Student: The target is a histidine kinase from Bacteroidia, and the sequence may cover only one domain of it.
Target sequence: MTELALHILDIAQNSIRAKASMVEITIAEEPQQDRYVIEILDNGPGMDEHTLTRVGDPFFTSRTTRKVGLGIPLFRQNAELAGGALQIESEPGKGTHLKAIFGFHHVDRPILGDMAGTLLILMTNENQTEIVYKHQTPKGDYEFDSREVKKVLEGASINSPGIRNFLLEMIRENLEQIQISE
Starting binder sequence: MSKKKKDKKKKKDKKRKKREEEEREKAAERFGDRFEPKLVESLLDDGLDAKEVEKIIKKLAKLWLKFMHFRR

Predicted structure:
């Protein structure tokens, strides 16, 4: 079962390749409503109806990819297996909004996985796309914003081992503080 | 509001502020213990001078404390 962070990485990388200036990733954990909600919103060029239909088509994505990507069809399949659904809204010039819903308590809901590592990969992109990550649980909420990190690191490389380790640990500890299980 | 209710609210606010101050102090101590030596070493190894390193360390400490603050 593919972890949710890998799906998030794959989808957000599409927004980066499309030259979005910002990608916002939101996770809302709502155990009382039996919902685990992931939203990925970008302000990129968007998609017309033909392109939008193609990216949701498993035959199109498997036949046209020069690299192995997870794609929207697998993400939708995993949401549906967990009692949820996946919706995509997009218009040319207005960006793209993906929303995936999982049953929070469903045995087939994949684990989140390594969001800290995922965020570091996403924020070190060559297209200078900014990454905002918001995670909400009944214990609290956490927000990561690549713009604030870049202000702090002006003059230093994010690839410095000490800085990478610091960012990973900072994100992981904040996520652990709001974790409702384990 | 009676004196008893005003005193109880003032005491509750003082206790809450003390707890918040203690948590902020613990977060700053963890930053210094866990991260500062490795950050200094790594930045010096990358060729930054001592003033550049100190400036960046101070900014990273502020970032750490900002994200470790209570969110309500």
């Amino acid at each position: 079962m593919t972890e949710l962070a890998l799906h998030i990485l794959d989808i957000a990388q599409n927004s980066i390749r499309a030259k979005a200036s910002m990608v916002e990733i939101t996770i809302a954990e709502e155990p009382q409503q039996d919902r685990y909600v992931i939203e990925i919103l970008d302000n990129g060029p968007g998609m017309d109806e033909h392109t939008l239909t193609r990216v949701g088509d498993p035959f199109f994505t498997s036949r046209t990819t020069r690299k192995v990507g997870l794609g929207i069809p697998l993400f939708r399949q995993n949401a549906e297996l967990a009692g949820g659904a996946l919706q995509i809204e997009s218009e040319p010039g207005k960006g793209t909004h993906l929303k995936a819903i999982f049953g929070f308590h469903h045995v087939d809901r994949p684990i989140l996985g390594d969001m800290a590592g995922t965020l570091l990969i996403l924020m070190t992109n060559e297209n200078q796309t900014e990454i905002v990550y918001k995670h909400q649980t009944p214990k609290g909420d956490y927000e990561f914003d690549s713009r604030e990190v870049k202000k702090v690191l002006e003059g230093a490389s994010i690839n410095s081992p000490g800085i990478r380790n610091f960012l990973l640990e900072m994100i992981r500890e904040n996520l652990e503080q709001i974790q409702i299980s384990e | 509001m009676s004196k008893k209710k005003k005193d109880k609210k003032k005491k509750k606010d003082k206790k809450r502020k003390k707890r918040e101050e203690e948590e902020r102090e613990k977060a700053a101590e963890r930053f210094g213990d866990r991260f500062e030596p490795k950050l200094v070493e790594s930045l010096l190894d990358d060729g930054l001078d001592a003033k550049e390193v100190e400036k960046i360390i101070k900014k990273l400490a502020k970032l750490w404390l900002k994200f470790m603050h209570f969110r309500r």
Every structure and binding effect discussed here is computed, not measured. The first candidate makes two substitutions on the binder's helix 1, F35->M and L39->D. How does it compare with the starting design?

Tutor: Predicted binding is weaker, so the starting design remains the working design. The binder's F35 packs on the target's F166 and E169, and L39 packs on I163 and F166. M35 keeps F166 but trades E169 for G162. D39 leaves the hydrophobic pair for G162 and N165, with an H-bond to N165. A likely reason is that a charged side chain suits this greasy patch poorly, though the two changes aren't separated.

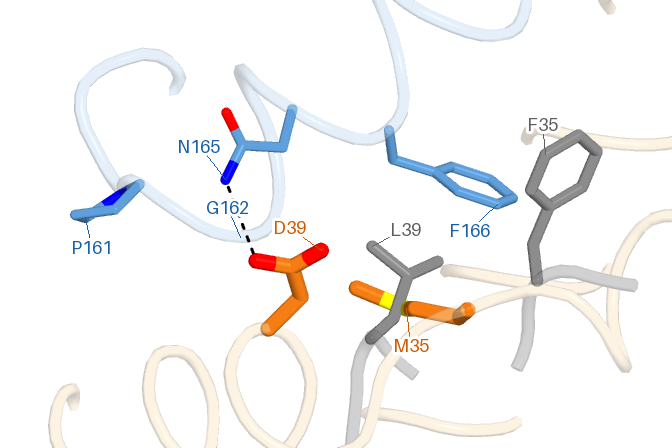
Binder substitutions F35->M and L39->D near target residues P161, G162, N165 and F166, with old side chains gray, new ones orange and the target blue. Here and below, any dashes link polar atoms that lie close in one sampled model; the text follows the consensus of the predictions, so the two can differ.

Student: Next, F31->M on helix 1 and K59->I on helix 2. What happens?

Tutor: Predicted binding is far weaker, and the working design stands. In it, the binder's F31 packs on the target's F166, while K59 packs on V152. The model gives no trustworthy placement for the candidate, so its new contacts can't be read. Losing the ring-on-ring contact at F166 may contribute, but the pair can't be untangled.

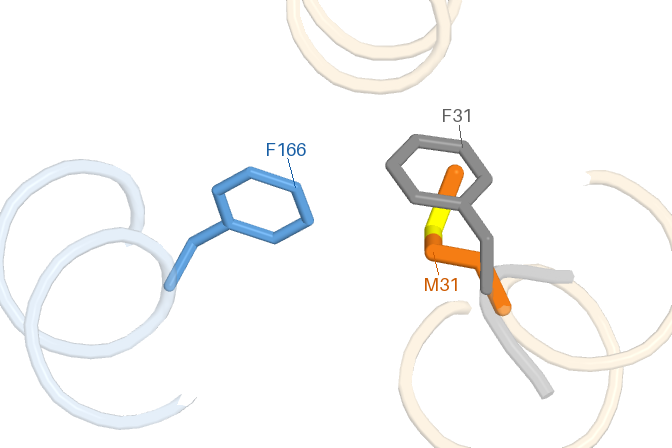
Binder substitution F31->M beside target residue F166.

Student: What if F31 becomes leucine instead, F31->L, together with R71->K in the C-terminal loop?

Tutor: Predicted binding is about the same, so nothing is carried forward. L31 loses steady contact with the target. K71, however, gains a salt bridge with the target's D141, packing on G140 and a backbone-to-backbone H-bond with K139, where R71 had only grazed D141. Perhaps the gain at one end offsets the loss at the other.

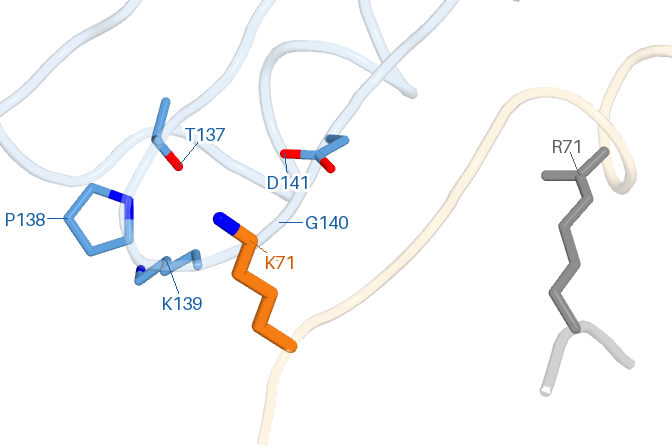
Binder substitution R71->K near target residues T137, P138, K139, G140 and D141.

Student: The next candidate has four substitutions: F35->L and L39->A on helix 1, L60->I and K66->R on helix 2.

Tutor: It comes out with weaker predicted binding and is set aside. L35 still packs on the target's F166 and E169, and R66 keeps the salt bridge with E148. The losses lie elsewhere: A39 no longer reaches I163, and I60 holds F166 but not V152 or L153. The smaller alanine probably fills the patch less well, though no single change can be blamed.

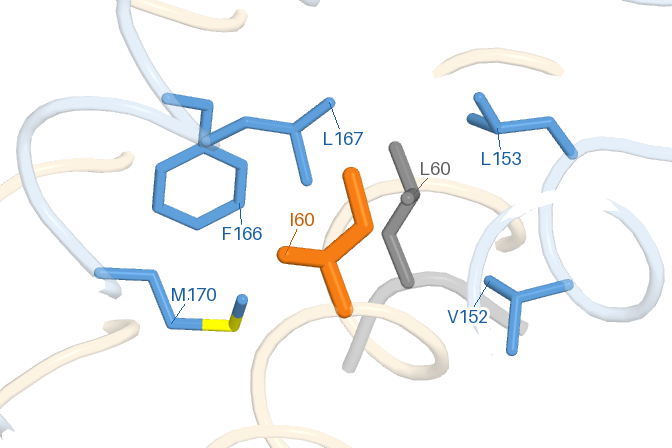
Binder substitution L60->I among target residues V152, L153, F166, L167 and M170.

Student: F31->L returns, now with K38->F, also on helix 1. Does phenylalanine find a partner?

Tutor: Not really, and predicted binding is about the same. The working design is unchanged. L31 packs on the target's F166 this time, as F31 did, and F38 only grazes G162, just like K38. With so little contact altered, a flat result is reasonable.

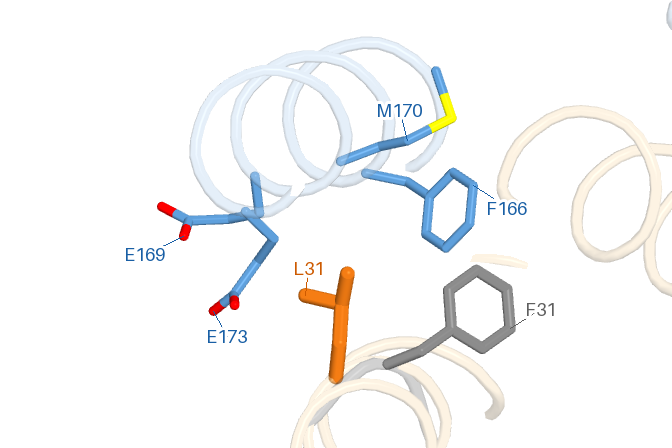
Binder substitution F31->L near target residues F166, E169, M170 and E173.

Student: Now L60->I by helix 2's inner face, paired with M68->Y in the loop after it.

Tutor: There is no real change in predicted binding, so the working design stays. I60 keeps the target's L153 and F166 but loses V152. Y68 gives up M68's packing on N174 and only brushes Q177. Meanwhile the binder's R30 gains a salt bridge with E173, which may compensate.

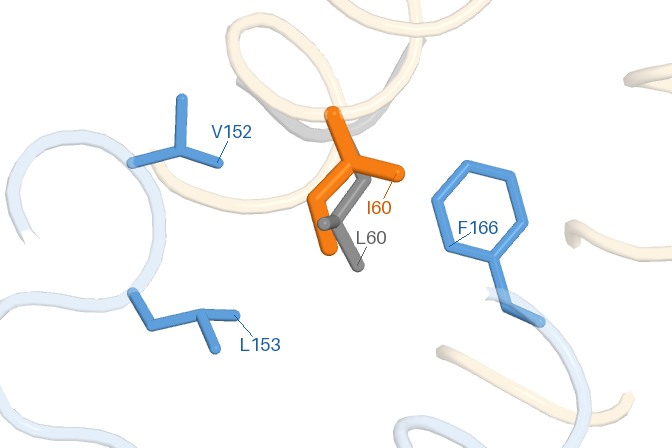
Binder substitution L60->I beside target residues V152, L153 and F166.

Student: Another four: K38->Q and D46->H on helix 1, L48->F in the loop between the helices, and F67->G near the end of helix 2.

Tutor: Predicted binding is stronger, and this candidate becomes the working design. Q38 packs on the target's P161 and G162 and H-bonds to N165. H46 keeps D46's H-bond to S160, adds one to the backbone of S157, and packs on A156 and S157. F48 moves from A156 to E154. G67 gives up F67's packing on Y142, E143, F144 and M170 for a backbone-to-backbone H-bond with E143. The new polar contacts on helix 1 plausibly help, but the four changes arrive together and none can be credited alone.

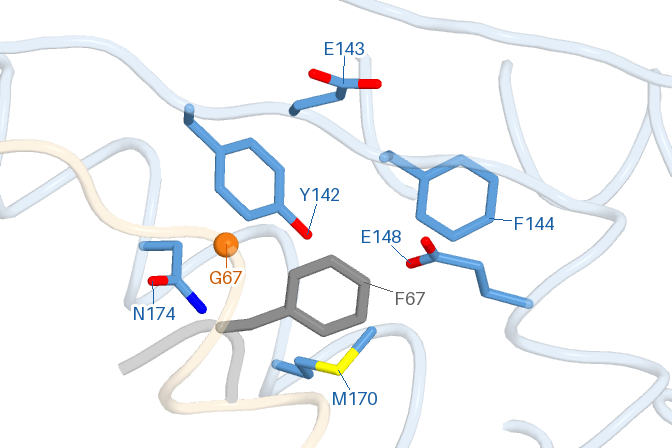
Binder substitution F67->G near target residues Y142, E143, F144, E148, M170 and N174.

Student: From that design, Q38->N and S42->W, both on helix 1. What do a shorter amide and a large ring do?

Tutor: They leave predicted binding far weaker, and the working design holds. N38 has no steady contact with the target, losing the H-bond to N165. W42 packs on S160 and I163 but loses S42's H-bond to the backbone of G162. The binder's L39 and L43 also lose I163. Tryptophan is probably too bulky where serine sat.

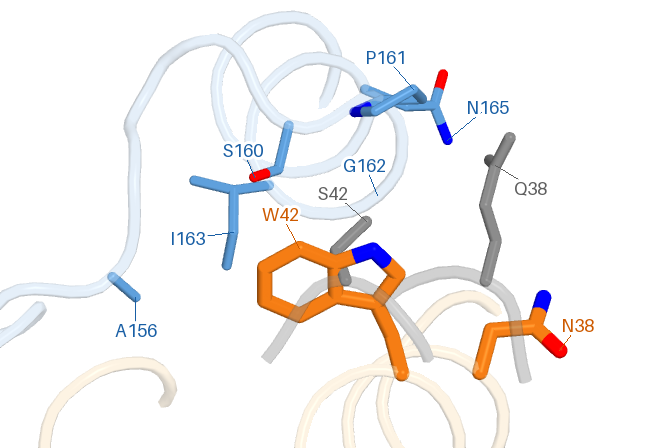
Binder substitutions Q38->N and S42->W near target residues A156, S160, P161, G162, I163 and N165.

Student: Next come Q38->H, L43->S, L60->Y and F70->R, spread over both helices and the final loop.

Tutor: Again predicted binding is far weaker, and the candidate is dropped. In the working design, Q38 contacts the target's P161, G162 and N165, L43 packs on I163, L60 packs on V152, L153 and F166, and F70 hardly touches anything. The candidate has no reliable modelled pose, so the contacts don't show which change matters. Swapping greasy L43 for polar serine is one plausible cost.

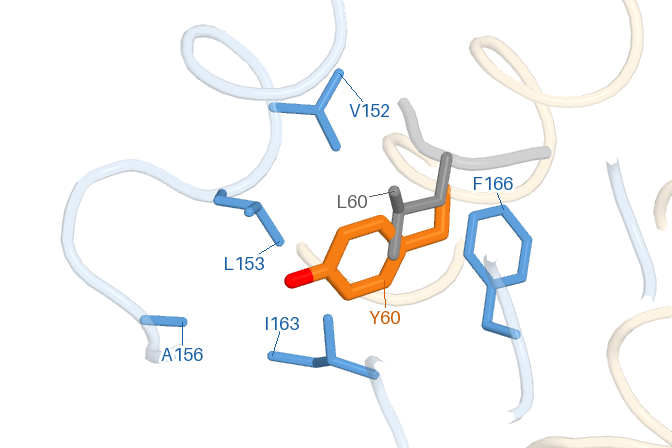
Binder substitution L60->Y among target residues V152, L153, A156, I163 and F166.

Student: Then S42->H, F48->A, W64->M on helix 2 and R71->T in the loop.

Tutor: Far weaker predicted binding, so no update. These positions are busy in the working design: S42 H-bonds to the backbone of the target's G162, F48 packs on E154, W64 packs on F166, E169, M170 and E173, and R71 has a salt bridge with D141. No dependable pose emerges for the candidate. Uncharged threonine can't form that salt bridge, but its share of the loss is unknown.

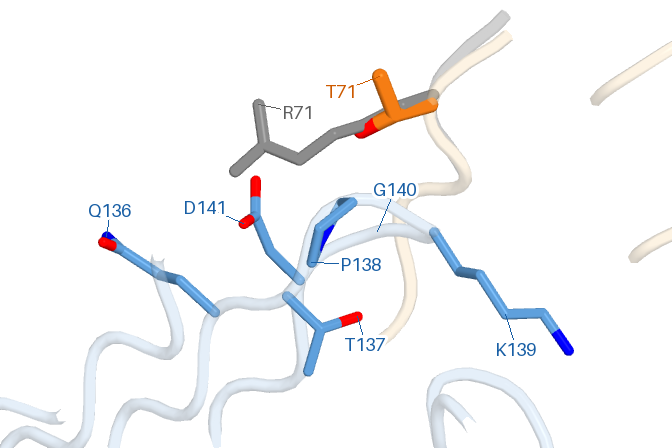
Binder substitution R71->T near target residues Q136, T137, P138, K139, G140 and D141.

Student: A smaller step: F48->L between the helices and G67->A on helix 2.

Tutor: Predicted binding is weaker, and the working design carries on. L48 loses steady contact with the target, including F48's packing on E154. A67 packs on Y142 but no longer has G67's backbone H-bond with E143. Nearby, the binder's H69 loses its backbone H-bond with D141. The lost loop contacts may explain the drop.

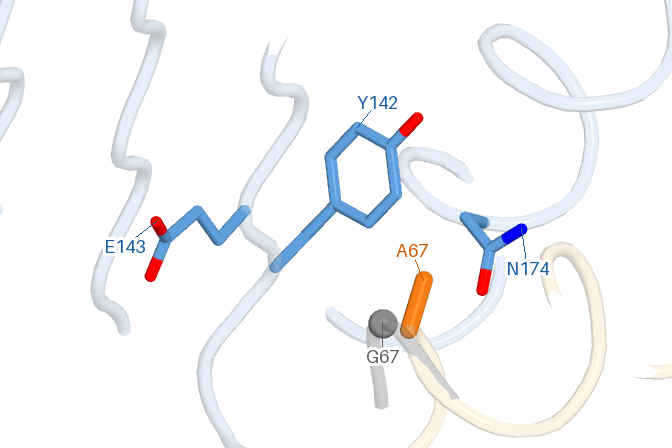
Binder substitution G67->A near target residues Y142, E143 and N174.

Student: Two tyrosines now, W64->Y on helix 2 and R71->Y in the loop.

Tutor: This one is predicted to bind more strongly, and it becomes the working design. Y64 still packs on the target's F166, M170 and E173, and adds an H-bond to E173. Y71 has no steady contact, so R71's salt bridge with D141 is gone. The binder's F31 packs on F166 again, and I56 reaches E154. Tyrosine's mix of ring and hydroxyl seems to suit position 64, although the two substitutions aren't tested apart.

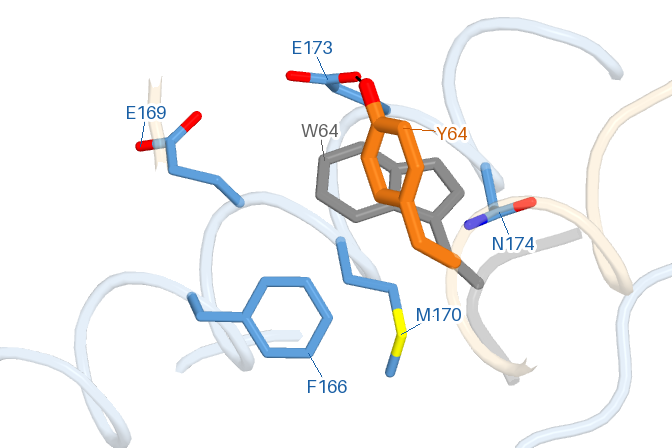
Binder substitution W64->Y near target residues F166, E169, M170, E173 and N174.

Student: Does that hydroxyl matter? The next candidate has Y64->F, with Q38->H, L60->W and H69->K.

Tutor: Predicted binding is far weaker, and the working design remains. F64 packs on the target's M170 and E173 but, lacking a hydroxyl, can't make the H-bond to E173. H38 loses N165, W60 keeps only F166, and the binder's R34 loses its salt bridges with E169 and E173. K69 retains a backbone H-bond with D141. The hydroxyl may matter, but this mixture doesn't isolate it.

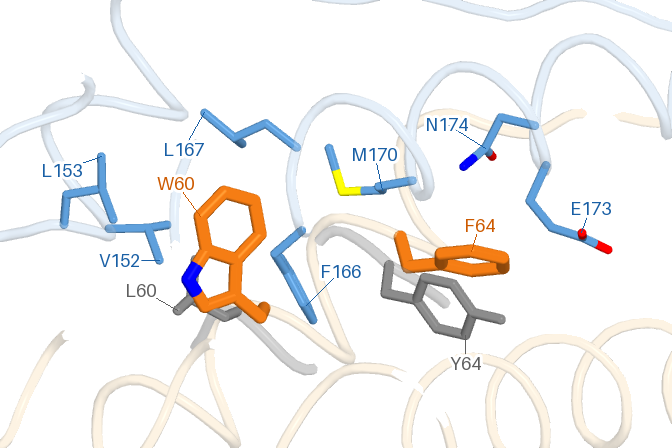
Binder substitutions L60->W and Y64->F near target residues V152, L153, F166, L167, M170, E173 and N174.

Student: What about two lysines on helix 1, F31->K and L43->K?

Tutor: They make predicted binding far weaker, so neither is kept. F31 packs on the target's F166, while L43 only grazes A156 and I163. The candidate lacks a reliable pose. Charged lysine is probably a poor substitute for greasy side chains here, even with acidic E169 and E173 nearby.

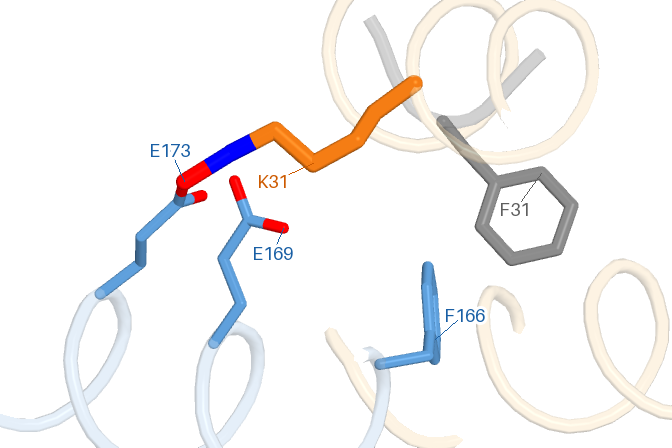
Binder substitution F31->K near target residues F166, E169 and E173.

Student: A27->R, early on helix 1, comes with M68->V in the loop.

Tutor: Predicted binding barely differs, and the working design is retained. R27 gains packing and an H-bond at the target's Q177, where A27 had no steady contact. V68 packs on N174 but loses M68's backbone H-bond to it and the packing on Q177. These gains and losses may roughly cancel.

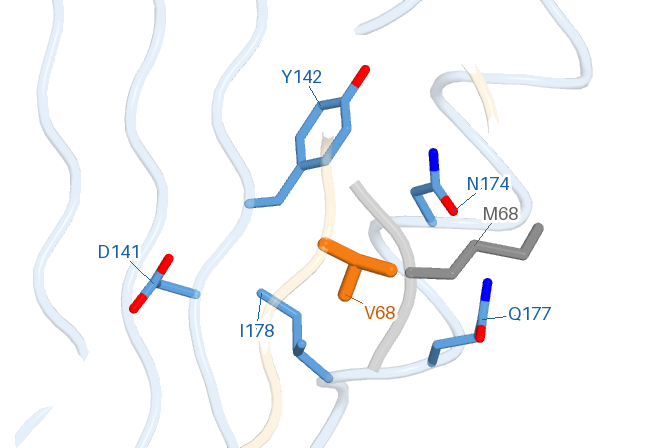
Binder substitution M68->V near target residues D141, Y142, N174, Q177 and I178.

Student: And R34->T with H46->S, both on helix 1?

Tutor: Predicted binding is about the same, so the working design stays put. T34 loses R34's salt bridges with the target's E169 and E173. S46 only brushes S160, without H46's packing on A156 and S157 or its H-bond to the backbone of S157. Gains by Q38 at G162 and F48 at A156 look modest, so the contacts don't fully explain the level result.

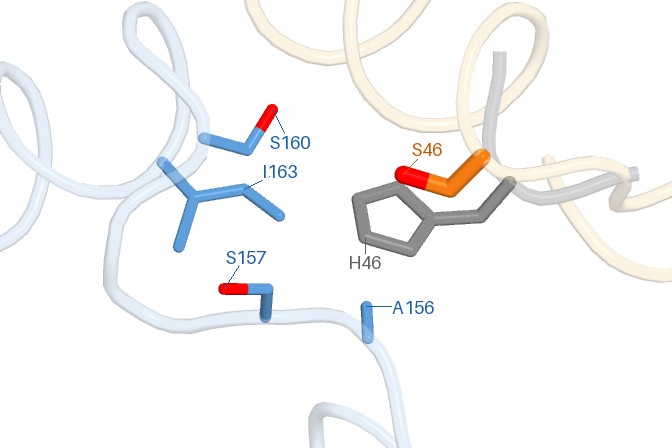
Binder substitution H46->S near target residues A156, S157, S160 and I163.

Student: Now L39->I and L43->R on helix 1, I56->M on helix 2, and R72->L at the C-terminus.

Tutor: Predicted binding is far weaker, and the candidate isn't adopted. The modelled pose shifts. I39 loses the target's I163 and F166, and neither R43 nor L72 has a steady contact. M56 leaves E154 for L153 and I163, while the binder's S42 loses I163. Losing the hydrophobic contacts of helix 1 is a likely cost, though the changes can't be separated.

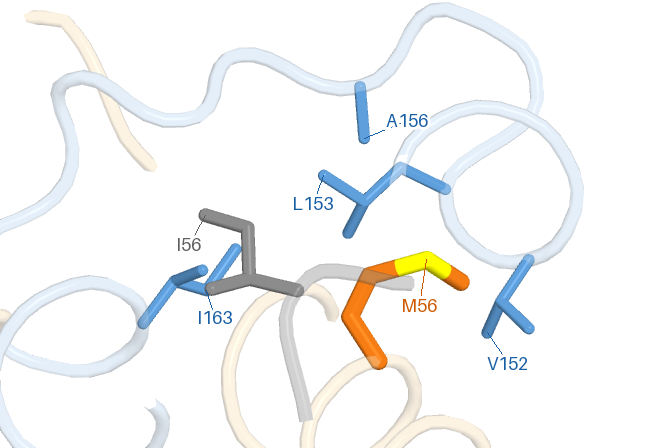
Binder substitution I56->M near target residues V152, L153, A156 and I163.

Student: Which design is best overall?

Tutor: The one that gained W64->Y and R71->Y, on top of K38->Q, D46->H, L48->F and F67->G. Its predicted binding is far stronger than the starting design's.
Best design sequence: MSKKKKDKKKKKDKKRKKREEEEREKAAERFGDRFEPQLVESLLDHGFDAKEVEKIIKKLAKLYLKGMHFYR

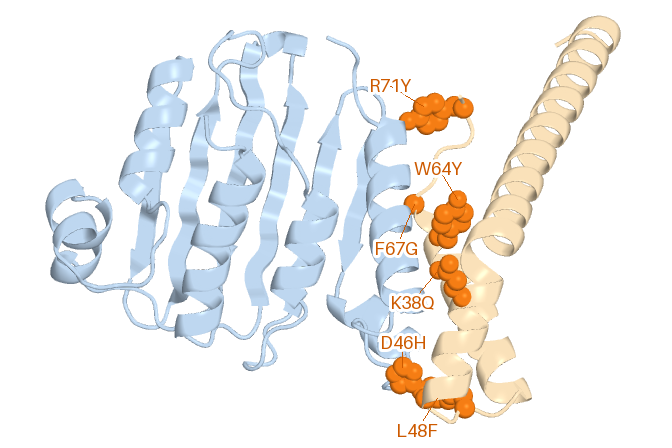
The whole complex, with the target pale blue, the binder pale orange and the side chains that differ from the start as orange spheres.

Student: So what does this target want from a binder?

Tutor: The predictions favor a greasy core with polar contacts around it. On the binder, F31, F35, L39 and L60 cover the target's F166, with L39 also on I163 and L60 on V152 and L153. Keep these hydrophobic: leucine at 31 and isoleucine at 60 look tolerable, but charge at 31 or 39, or a larger ring at 60, appears only in weaker candidates. Position 43 also seems best left as leucine.

Around that core, keep small S42, which H-bonds at G162, and Q38, which H-bonds to N165; their tested replacements in the improved designs all come in far weaker mixtures. At 64, tyrosine is favored for packing plus an H-bond to E173. F48 and G67 also look worth keeping. R34, H46 and M68 seem more forgiving, since changes there leave predictions level. Most of these lessons come from combined substitutions, so they are leads to test singly, not settled rules.